Changing an antibody against a SWIM-type domain-containing protein

The target is a SWIM-type domain-containing protein from Morganellaceae.

Target sequence: MRVMKVYCPVCGEQATIRKIQMEGVDNIPHIYCSCNDFECGHTYMLTLTFSHTIQPSNLKSASNQPILPL

Starting antibody Fv, numbered sequentially along each chain: VH: QVQLVQSGAEVKKPGSSVKVSCKVSGGSVRILYINWVRQAPGQGLEWMGRILPIRGVTNYAQKFQGRVTITADESTSTAYMELSSLRSEDTAVYYCARREIGEGLAIWGQGTMVTVSS VL: DIQMTQSPSSLSASVGDRVTITCQASQDVSDYLNWYQHKPGKAPNLLISDADDLVTGVPSRFSGSGSGTHFTFTISSLQPEDIATYYCQHSLSGYPWTFGQGTKLEIK

Structure prediction before any mutation:
Amino acid sequence: MRVMKVYCPVCGEQATIRKIQMEGVDNIPHIYCSCNDFECGHTYMLTLTFSHTIQPSNLKSASNQPILPL
Amino acid sequence: QVQLVQSGAEVKKPGSSVKVSCKVSGGSVRILYINWVRQAPGQGLEWMGRILPIRGVTNYAQKFQGRVTITADESTSTAYMELSSLRSEDTAVYYCARREIGEGLAIWGQGTMVTVSS
Amino acid sequence: DIQMTQSPSSLSASVGDRVTITCQASQDVSDYLNWYQHKPGKAPNLLISDADDLVTGVPSRFSGSGSGTHFTFTISSLQPEDIATYYCQHSLSGYPWTFGQGTKLEIK
């Protein structure tokens, strides 16, 4: 099984995830990372947020029902 | 669309030095390591070293330590590789190359032929 | 330093053949192993990153697998334009990067 990899945006070397914390009003993951290249020394934080739908859900909801004119 | 454009071919005598340039266009030379790789005739690819200009960091392959100097000039967006005390076995095509984040060396210069002859 | 050893050093195959090249690392490089195609007069061309990640735009007949010290590169159906020398290269942080010695691929 493939493990999520992170890379340093400054030097391009591999980085290590140090901590994952759900933060903010939207309770989204904050991923705290450090570059494995000690001479670069970069530490940084990533967030995971929804981007976009590729294929719409097959689930029906009130928003998917026909809307009758008033 | 980052591109790496290298200086032209050179002919050198043994014992001299060569300095090859690598201009970064469409991006910055400051971030992401610029790597140098060579290939002598009939030989494989050989990593020589790299530079990260924003941190002032250089790393060299042990084989070239003491003979190679890699530098960068941020004002011209150009990296340089200088190889001193040239010998005939240093005859090679010299490349600069850079990775994309999460990939191997995706972006290569066109190569610079350096010929060392008496 | 991590030594990369490819096998075979040269290979002759027919169009349509399945071609397999192996790469052995002298120590564990996890899956930080890349594959390149190199044709005379051109810069090397990155085909596969991190053992098995096909680079965008590279034909799907190319694939890679492996982790640790043993890696495999495969062309599922050889095409005439695949004539080249192929290199593996580790990109493990903290070590000087090294290439395998190369595998020269020719058409019969």
């Amino acid at each position: 099984m493939r493990v999520m990899k992170v890379y340093c945006p400054v030097c391009g070397e591999q980085a290590t995830i140090r901590k994952i914390q759900m933060e903010g009003v939207d309770n989204i993951p904050h991923i705290y990372c450090s570059c494995n290249d000690f001479e670069c020394g970069h530490t940084y934080m990533l967030t995971l947020t929804f981007s976009h739908t590729i294929q719409p859900s097959n689930l029906k909801s009130a928003s998917n029902q026909p809307i009758l004119p008033l | 669309q980052v591109q790496l454009v290298q200086s032209g071919a050179e002919v050198k005598k043994p014992g001299s030095s060569v300095k090859v340039s690598c201009k970064v266009s469409g991006g910055s030379v400051r971030i992401l390591y610029i790597n140098w790789v060579r290939q002598a005739p009939g030989q494989g690819l050989e990593w020589m070293g790299r530079i990260l200009p924003i941190r002032g960091v250089t790393n060299y392959a042990q084989k070239f330590q003491g003979r190679v100097t890699i530098t960068a000039d941020e004002s011209t967006s150009t990296a340089y590789m200088e190889l001193s005390s040239l010998r005939s076995e240093d005859t090679a095509v010299y490349y600069c190359a850079r990775r994309e984040i999460g990939e191997g060396l995706a972006i290569w210069g066109q190569g610079t032929m350096v010929t060392v002859s008496s | 330093d991590i030594q990369m050893t490819q096998s075979p050093s040269s290979l002759s195959a027919s169009v349509g053949d399945r071609v397999t090249i192996t790469c052995q690392a002298s120590q564990d490089v996890s899956d930080y192993l890349n594959w390149y195609q190199h044709k005379p007069g051109k810069a090397p061309n990155l085909l596969i990153s991190d053992a098995d990640d096909l680079v965008t735009g590279v034909p799907s007949r190319f694939s890679g697998s492996g982790s640790g010290t043993h890696f495999t590169f495969t062309i599922s159906s050889l095409q005439p334009e695949d004539i080249a020398t192929y290199y593996c290269q580790h990109s493990l942080s903290g070590y000087p990067w090294t290439f395998g010695q190369g595998t020269k691929l020719e058409i019969k």

All structures and effects on binding here are computed predictions, not measurements.

Q: Are heavy-chain Ile31→Leu and Tyr33→Asn good or bad news for binding?

A: Bad news: predicted binding falls far below the reference, the best design so far. Ile31 rests on target Val10, while Tyr33 lies against Cys11, Glu13 and Asp37 and hydrogen-bonds to Asp37. The variant cannot be placed reliably, so losing the ring is only a plausible cause.

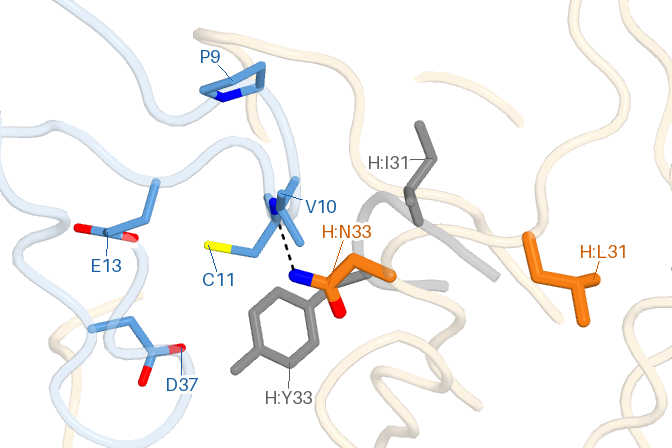
Heavy-chain Tyr33→Asn and Ile31→Leu near target Val10, Cys11, Glu13 and Asp37, with old side chains gray, new ones orange and target residues blue. In every panel, a dashed line is a polar contact in that particular model; the text goes by what most predictions agree on, which may be fewer bonds.

Q: Briefly, what do heavy-chain Leu32→Asn and Tyr33→Asp with light-chain Ser93→Gly do to binding?

A: They are predicted to impair it severely, leaving no dependable pose. Leu32 covers target Cys11, and the Ser93 hydroxyl bonds to target Glu13 and Gln14. Besides giving up these side chains, the variant may suffer repulsion between its Asp33 and target Asp37.

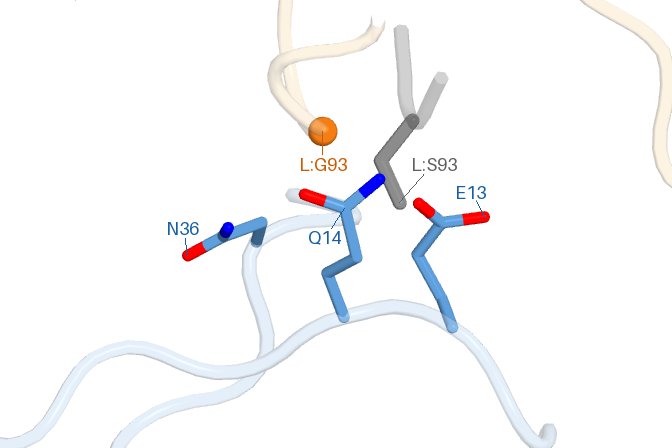
Light-chain Ser93→Gly near target Glu13, Gln14 and Asn36.

Q: Is the binder improved by heavy-chain Leu52→Phe and Arg55→Tyr with light-chain Tyr32→Phe?

A: It appears not; modelled binding is far worse. Leu52 and Arg55 flank target Cys40, and Tyr32 meets target Lys5 and Gln14. Without a trustworthy new structure, contacts cannot say which change hurts.

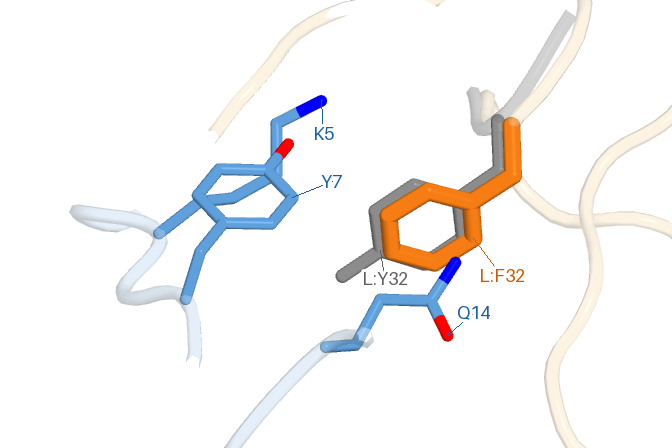
Light-chain Tyr32→Phe near target Lys5, Tyr7 and Gln14.

Q: Do heavy-chain Glu103→Leu and light-chain Ser91→His qualify as an improvement?

A: They do; predicted binding rises, and both enter the reference. Glu103 has no lasting contact, whereas leucine grazes target Gly12. His91 trades serine's backbone bond to target Gln14 for a hydrogen bond to Glu13, and heavy-chain Arg50 shifts a salt bridge from target Glu13 to Glu39. Removing an acid and adding a donor may suit this acidic patch, though neither is tested alone.

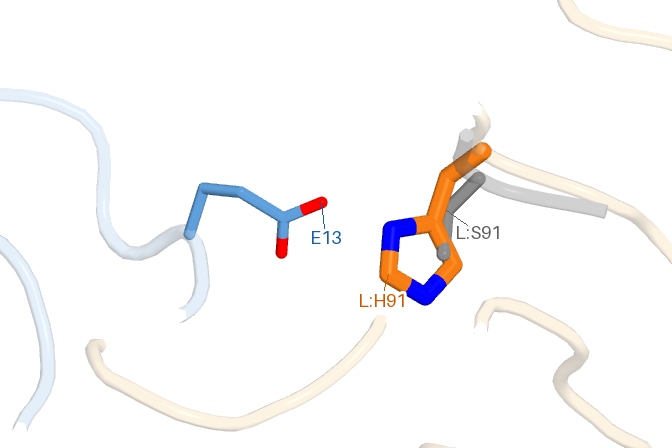
Light-chain Ser91→His beside target Glu13, with the old binder laid onto the new pose.

Q: What is the binding consequence of heavy-chain Glu100→Lys with light-chain Ser93→Glu?

A: Reduced binding is predicted. Position 100 loses a faint touch on target Gly12. Ser93, now bonded to the backbone of target Phe38, gives way to a carboxylate close to target Glu13 and Asp37, which probably repel it.

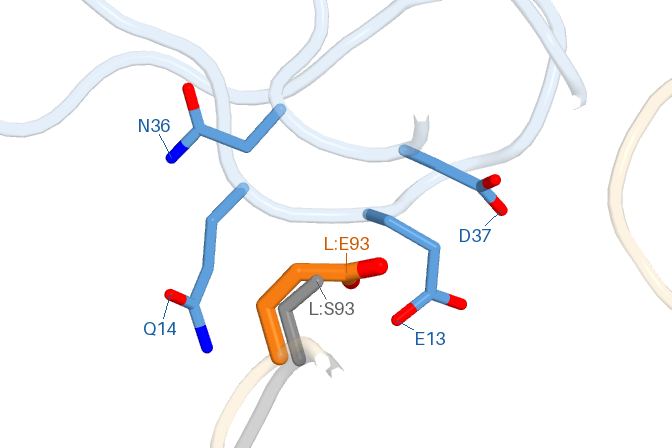
Light-chain Ser93→Glu near target Glu13, Asn36 and Asp37, with the old binder laid onto the new pose.

Q: How would the binder fare with heavy-chain Leu32→Gly and Ile34→Ser plus light-chain Leu33→Phe?

A: It is expected to beat the reference, and all three changes carry forward. Gly32 gives up packing against target Cys11 but keeps the backbone hydrogen bond to Val10. The other two positions make no steady target contact, while light-chain Ser93 gains a bond to target Asp37. The loops may settle better, but the contacts leave the cause unclear.

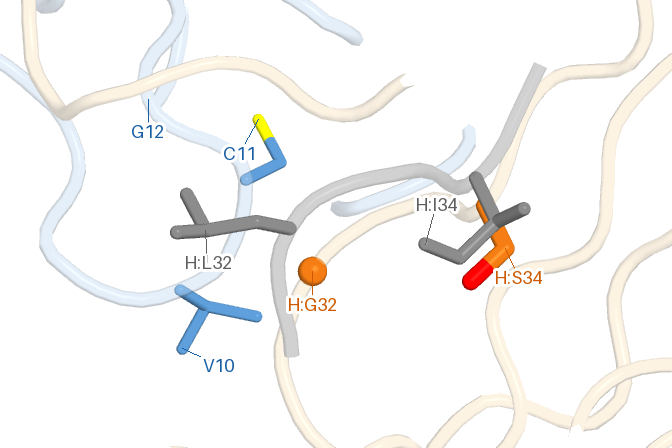
Heavy-chain Leu32→Gly and Ile34→Ser near target Val10, Cys11 and Gly12.

Q: Are heavy-chain Gly32→Ala and light-chain Asp50→Leu good or bad news?

A: Bad news: predicted binding drops sharply, and the pose is uncertain. Asp50 sits near the like charge of target Glu13 but hydrogen-bonds to Gln14, which leucine's side chain cannot do. Alanine might also disturb the backbone bond to target Val10.

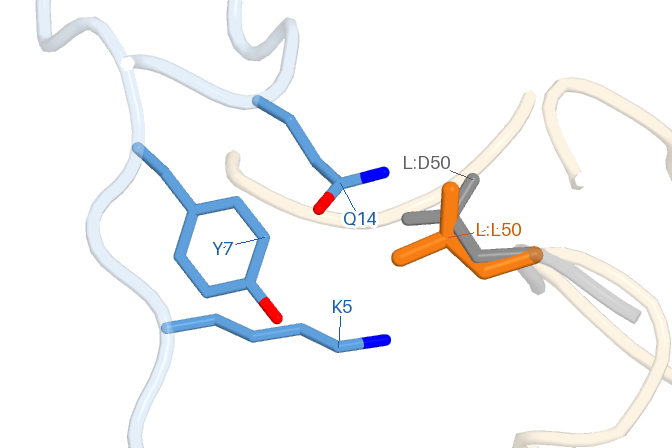
Light-chain Asp50→Leu near target Lys5, Tyr7 and Gln14.

Q: In short, how do heavy-chain Ile54→Val and light-chain Asp31→Leu and Asp50→Tyr affect binding?

A: They impair it in the prediction. Position 54 skims target Val10 either way. Tyr50 adds contacts with target Tyr7 and Glu13, but Leu31 forfeits a salt bridge to target Lys5 and a hydrogen bond to Gln14. Heavy-chain Arg50 also loses its bridge to target Asp37, so polar losses may outweigh the gains.

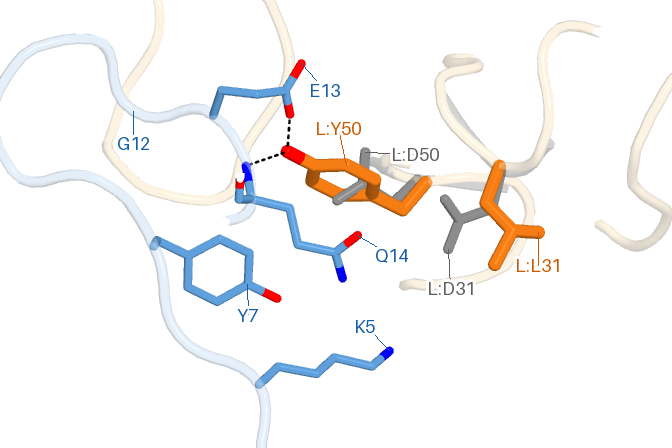
Light-chain Asp50→Tyr and Asp31→Leu near target Lys5, Tyr7, Glu13 and Gln14.

Q: Do heavy-chain Asn59→His and Gly102→Pro with light-chain Ser93→Arg improve the binder?

A: Apparently not; computed binding is much worse, with no reliable placement. All three original residues hydrogen-bond to the target: Asn59 to Glu39, Gly102 to Gly12 through their backbones, and Ser93 to Asp37 and Phe38. Proline, rigid and lacking an amide hydrogen, could break that backbone pairing.

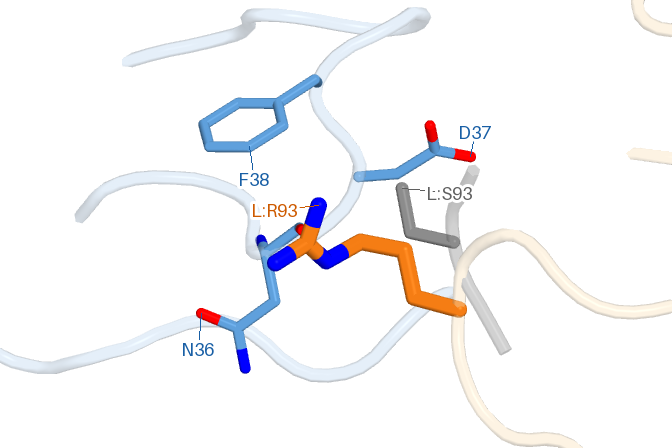
Light-chain Ser93→Arg near target Asn36, Asp37 and Phe38.

Q: If only gains count, do heavy-chain Leu52→Gly and Arg55→Lys with light-chain Tyr32→Glu qualify?

A: They don't; predicted binding plunges and no convincing complex emerges. Glycine removes a side chain that rests on target Cys40. Tyr32 lies against target Glu13 and Gln14 and bonds to Asn36, so an acid there may be repelled by Glu13.

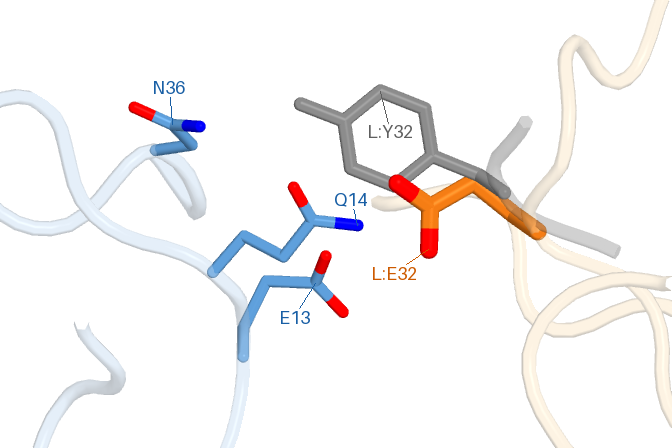
Light-chain Tyr32→Glu near target Glu13, Gln14 and Asn36.

Q: What follows for binding from heavy-chain Arg55→Thr and Leu103→Ile?

A: A large predicted reduction. Arg55 presses against target Cys40 and bonds to its backbone, whereas threonine only brushes Glu39 and Cys40, perhaps because it is too short. Ile103 also loses leucine's slight contact with target Gly12.

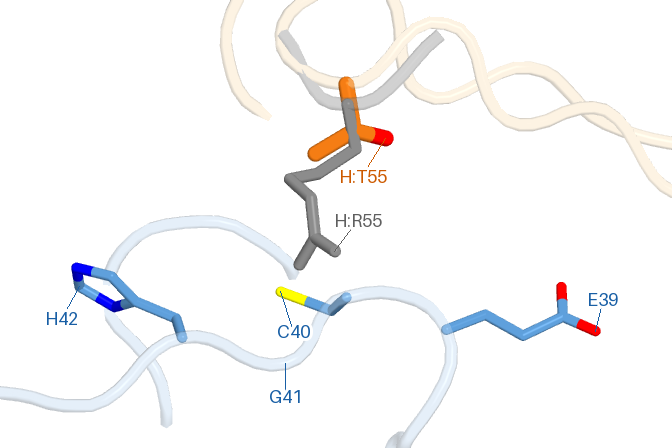
Heavy-chain Arg55→Thr near target Glu39, Cys40 and His42.

Q: How would heavy-chain Arg55→Gln with light-chain Asp31→Leu and Tyr32→Asn compare with the reference?

A: Binding is expected to be far worse. Gln55 preserves arginine's contacts with target Cys40, which points toward the light chain. There, Leu31 lets go of target Lys5 and Gln14, Asn32 hardly reaches target Glu13, and Asp50 loses its hold on target Gln14.

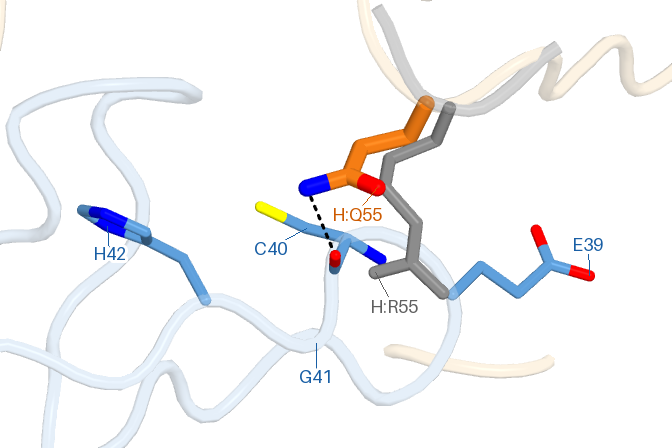
Heavy-chain Arg55→Gln near target Glu39, Cys40 and His42.

Q: What is the news for heavy-chain Ile31→Arg and Ile54→Ser with light-chain Asp53→Tyr?

A: Modelled binding suffers badly, and the pose is unresolved. Both isoleucines border target Val10, Ile54 only lightly, and Asp53 pairs with target Lys5. Polar replacements may suit valine poorly, and tyrosine cannot keep the salt bridge.

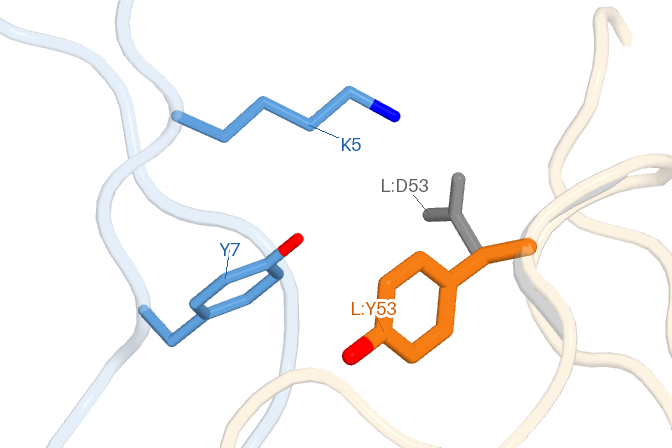
Light-chain Asp53→Tyr near target Lys5 and Tyr7, with the variant laid onto the earlier pose.

Q: Briefly, what do heavy-chain Gly32→Asp, Tyr33→Ile and Gly102→Leu do?

A: They greatly weaken predicted binding, leaving no credible pose. The glycines bond to the backbones of target Val10 and Gly12, an approach these replacements might distort. Isoleucine also lacks the hydroxyl that Tyr33 offers target Asp37.

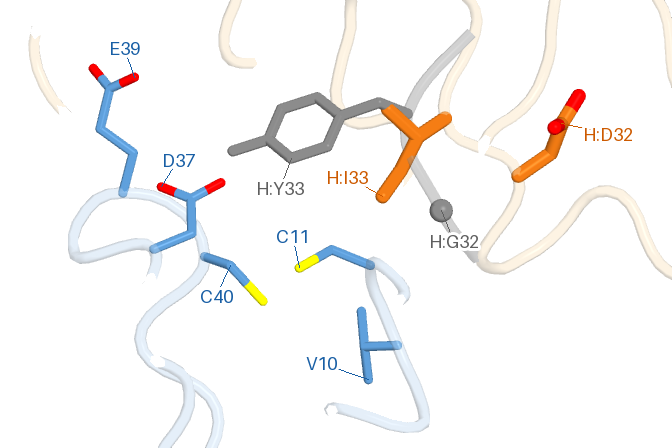
Heavy-chain Tyr33→Ile and Gly32→Asp near target Val10, Cys11 and Asp37, with the variant laid onto the earlier pose.

Q: Is the binder improved by heavy-chain Arg55→Tyr and Thr58→Ile with light-chain Asp52→Val?

A: It appears so; predicted binding rises, and all three join the reference. Tyr55 drops arginine's bond to the backbone of target Cys40, but lies against Cys40 and His42 and hydrogen-bonds to His42. The other positions have no steady target contact, making tyrosine the likeliest contributor, though it is not isolated. Its earlier poor trial may reflect different accompanying changes or the older reference.

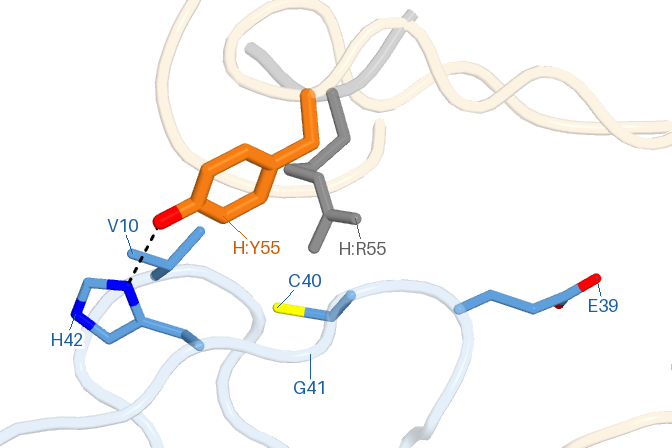
Heavy-chain Arg55→Tyr near target Val10, Cys40 and His42.

Q: Do heavy-chain Ile54→Thr and Arg99→Lys qualify as a gain?

A: They don't; computed binding goes down. Thr54 meets target Val10 more fully and Lys99 keeps the salt bridge to target Glu13, so local contacts do not explain it. Light-chain Tyr32 and Asp50 lose packing against target Glu13 and Gln14 respectively, which may matter.

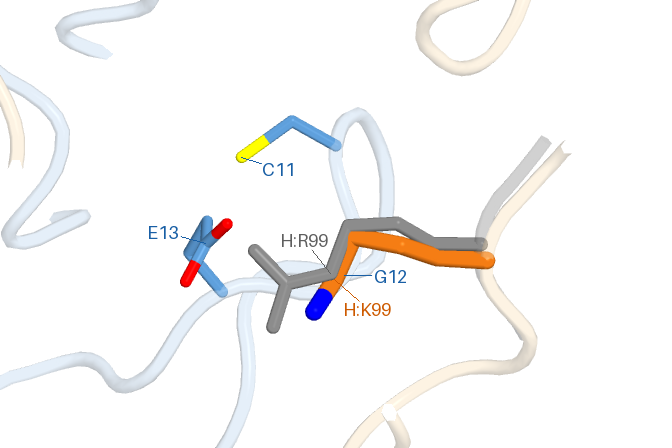
Heavy-chain Arg99→Lys near target Cys11, Gly12 and Glu13.

Q: What is the consequence of heavy-chain Arg99→Ser and Ile101→Leu with light-chain Asp50→Glu?

A: Much weaker binding is predicted. Ser99 bonds to the backbone of target Cys11 but loses the salt bridge to Glu13, plausibly the main cost. Leu101 keeps target Tyr7 and Pro9 but leaves Gly12, while Glu50 still holds target Gln14.

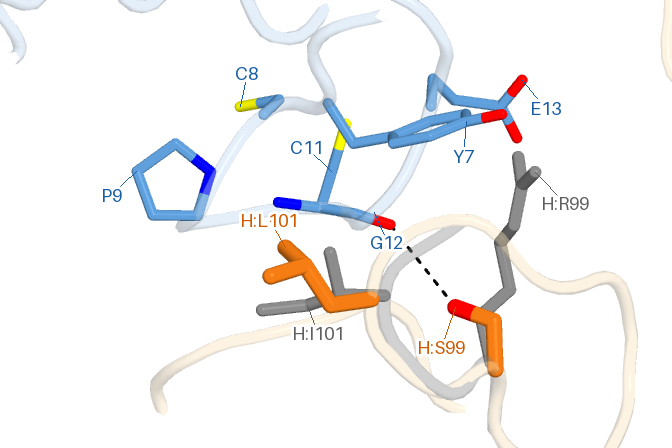
Heavy-chain Ile101→Leu and Arg99→Ser near target Tyr7, Pro9, Cys11 and Glu13.

The best design carries heavy-chain Leu32→Gly, Ile34→Ser, Arg55→Tyr, Thr58→Ile and Glu103→Leu, with light-chain Leu33→Phe, Asp52→Val and Ser91→His. It is predicted to bind far better than the start, with moderate confidence in the modelled interface.

Final sequence: VH: QVQLVQSGAEVKKPGSSVKVSCKVSGGSVRIGYSNWVRQAPGQGLEWMGRILPIYGVINYAQKFQGRVTITADESTSTAYMELSSLRSEDTAVYYCARREIGLGLAIWGQGTMVTVSS VL: DIQMTQSPSSLSASVGDRVTITCQASQDVSDYFNWYQHKPGKAPNLLISDAVDLVTGVPSRFSGSGSGTHFTFTISSLQPEDIATYYCQHHLSGYPWTFGQGTKLEIK

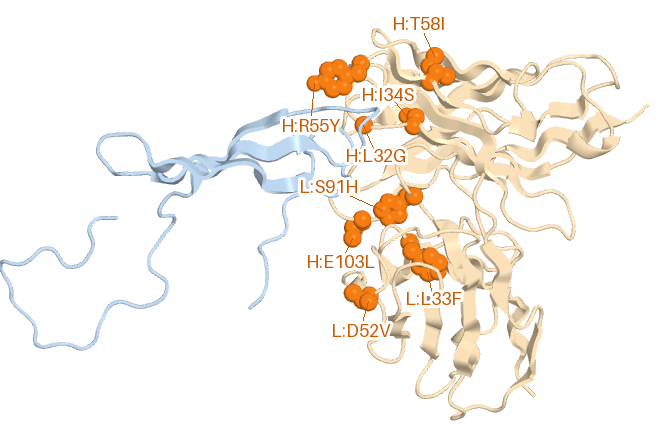
The whole final complex, with the target pale blue, the binder pale orange and side chains that differ from the start as orange spheres.

The predictions favor meeting the target's acidic Glu13, Asp37 and Glu39 with positive charges and hydrogen-bond donors: heavy-chain Arg50, Arg99, Tyr33 and Asn59, and light-chain His91 and Ser93. Along target Tyr7 to Gly12, they favor hydrophobic heavy-chain Ile31 and Ile101, with Gly32 and Gly102 pairing backbone to backbone. Heavy-chain Leu52 and Tyr55 cover target Cys40, the tyrosine also reaching His42. On the light chain, Tyr32, Asp31 and Asp50 hold target Gln14, and Asp53 pairs with target Lys5.

They disfavor new acids beside the acidic patch, replacing the rings of heavy-chain Tyr33 or light-chain Tyr32 with smaller side chains, and making those contacting aspartates hydrophobic. Since every trial combines changes, each single-position preference remains an inference.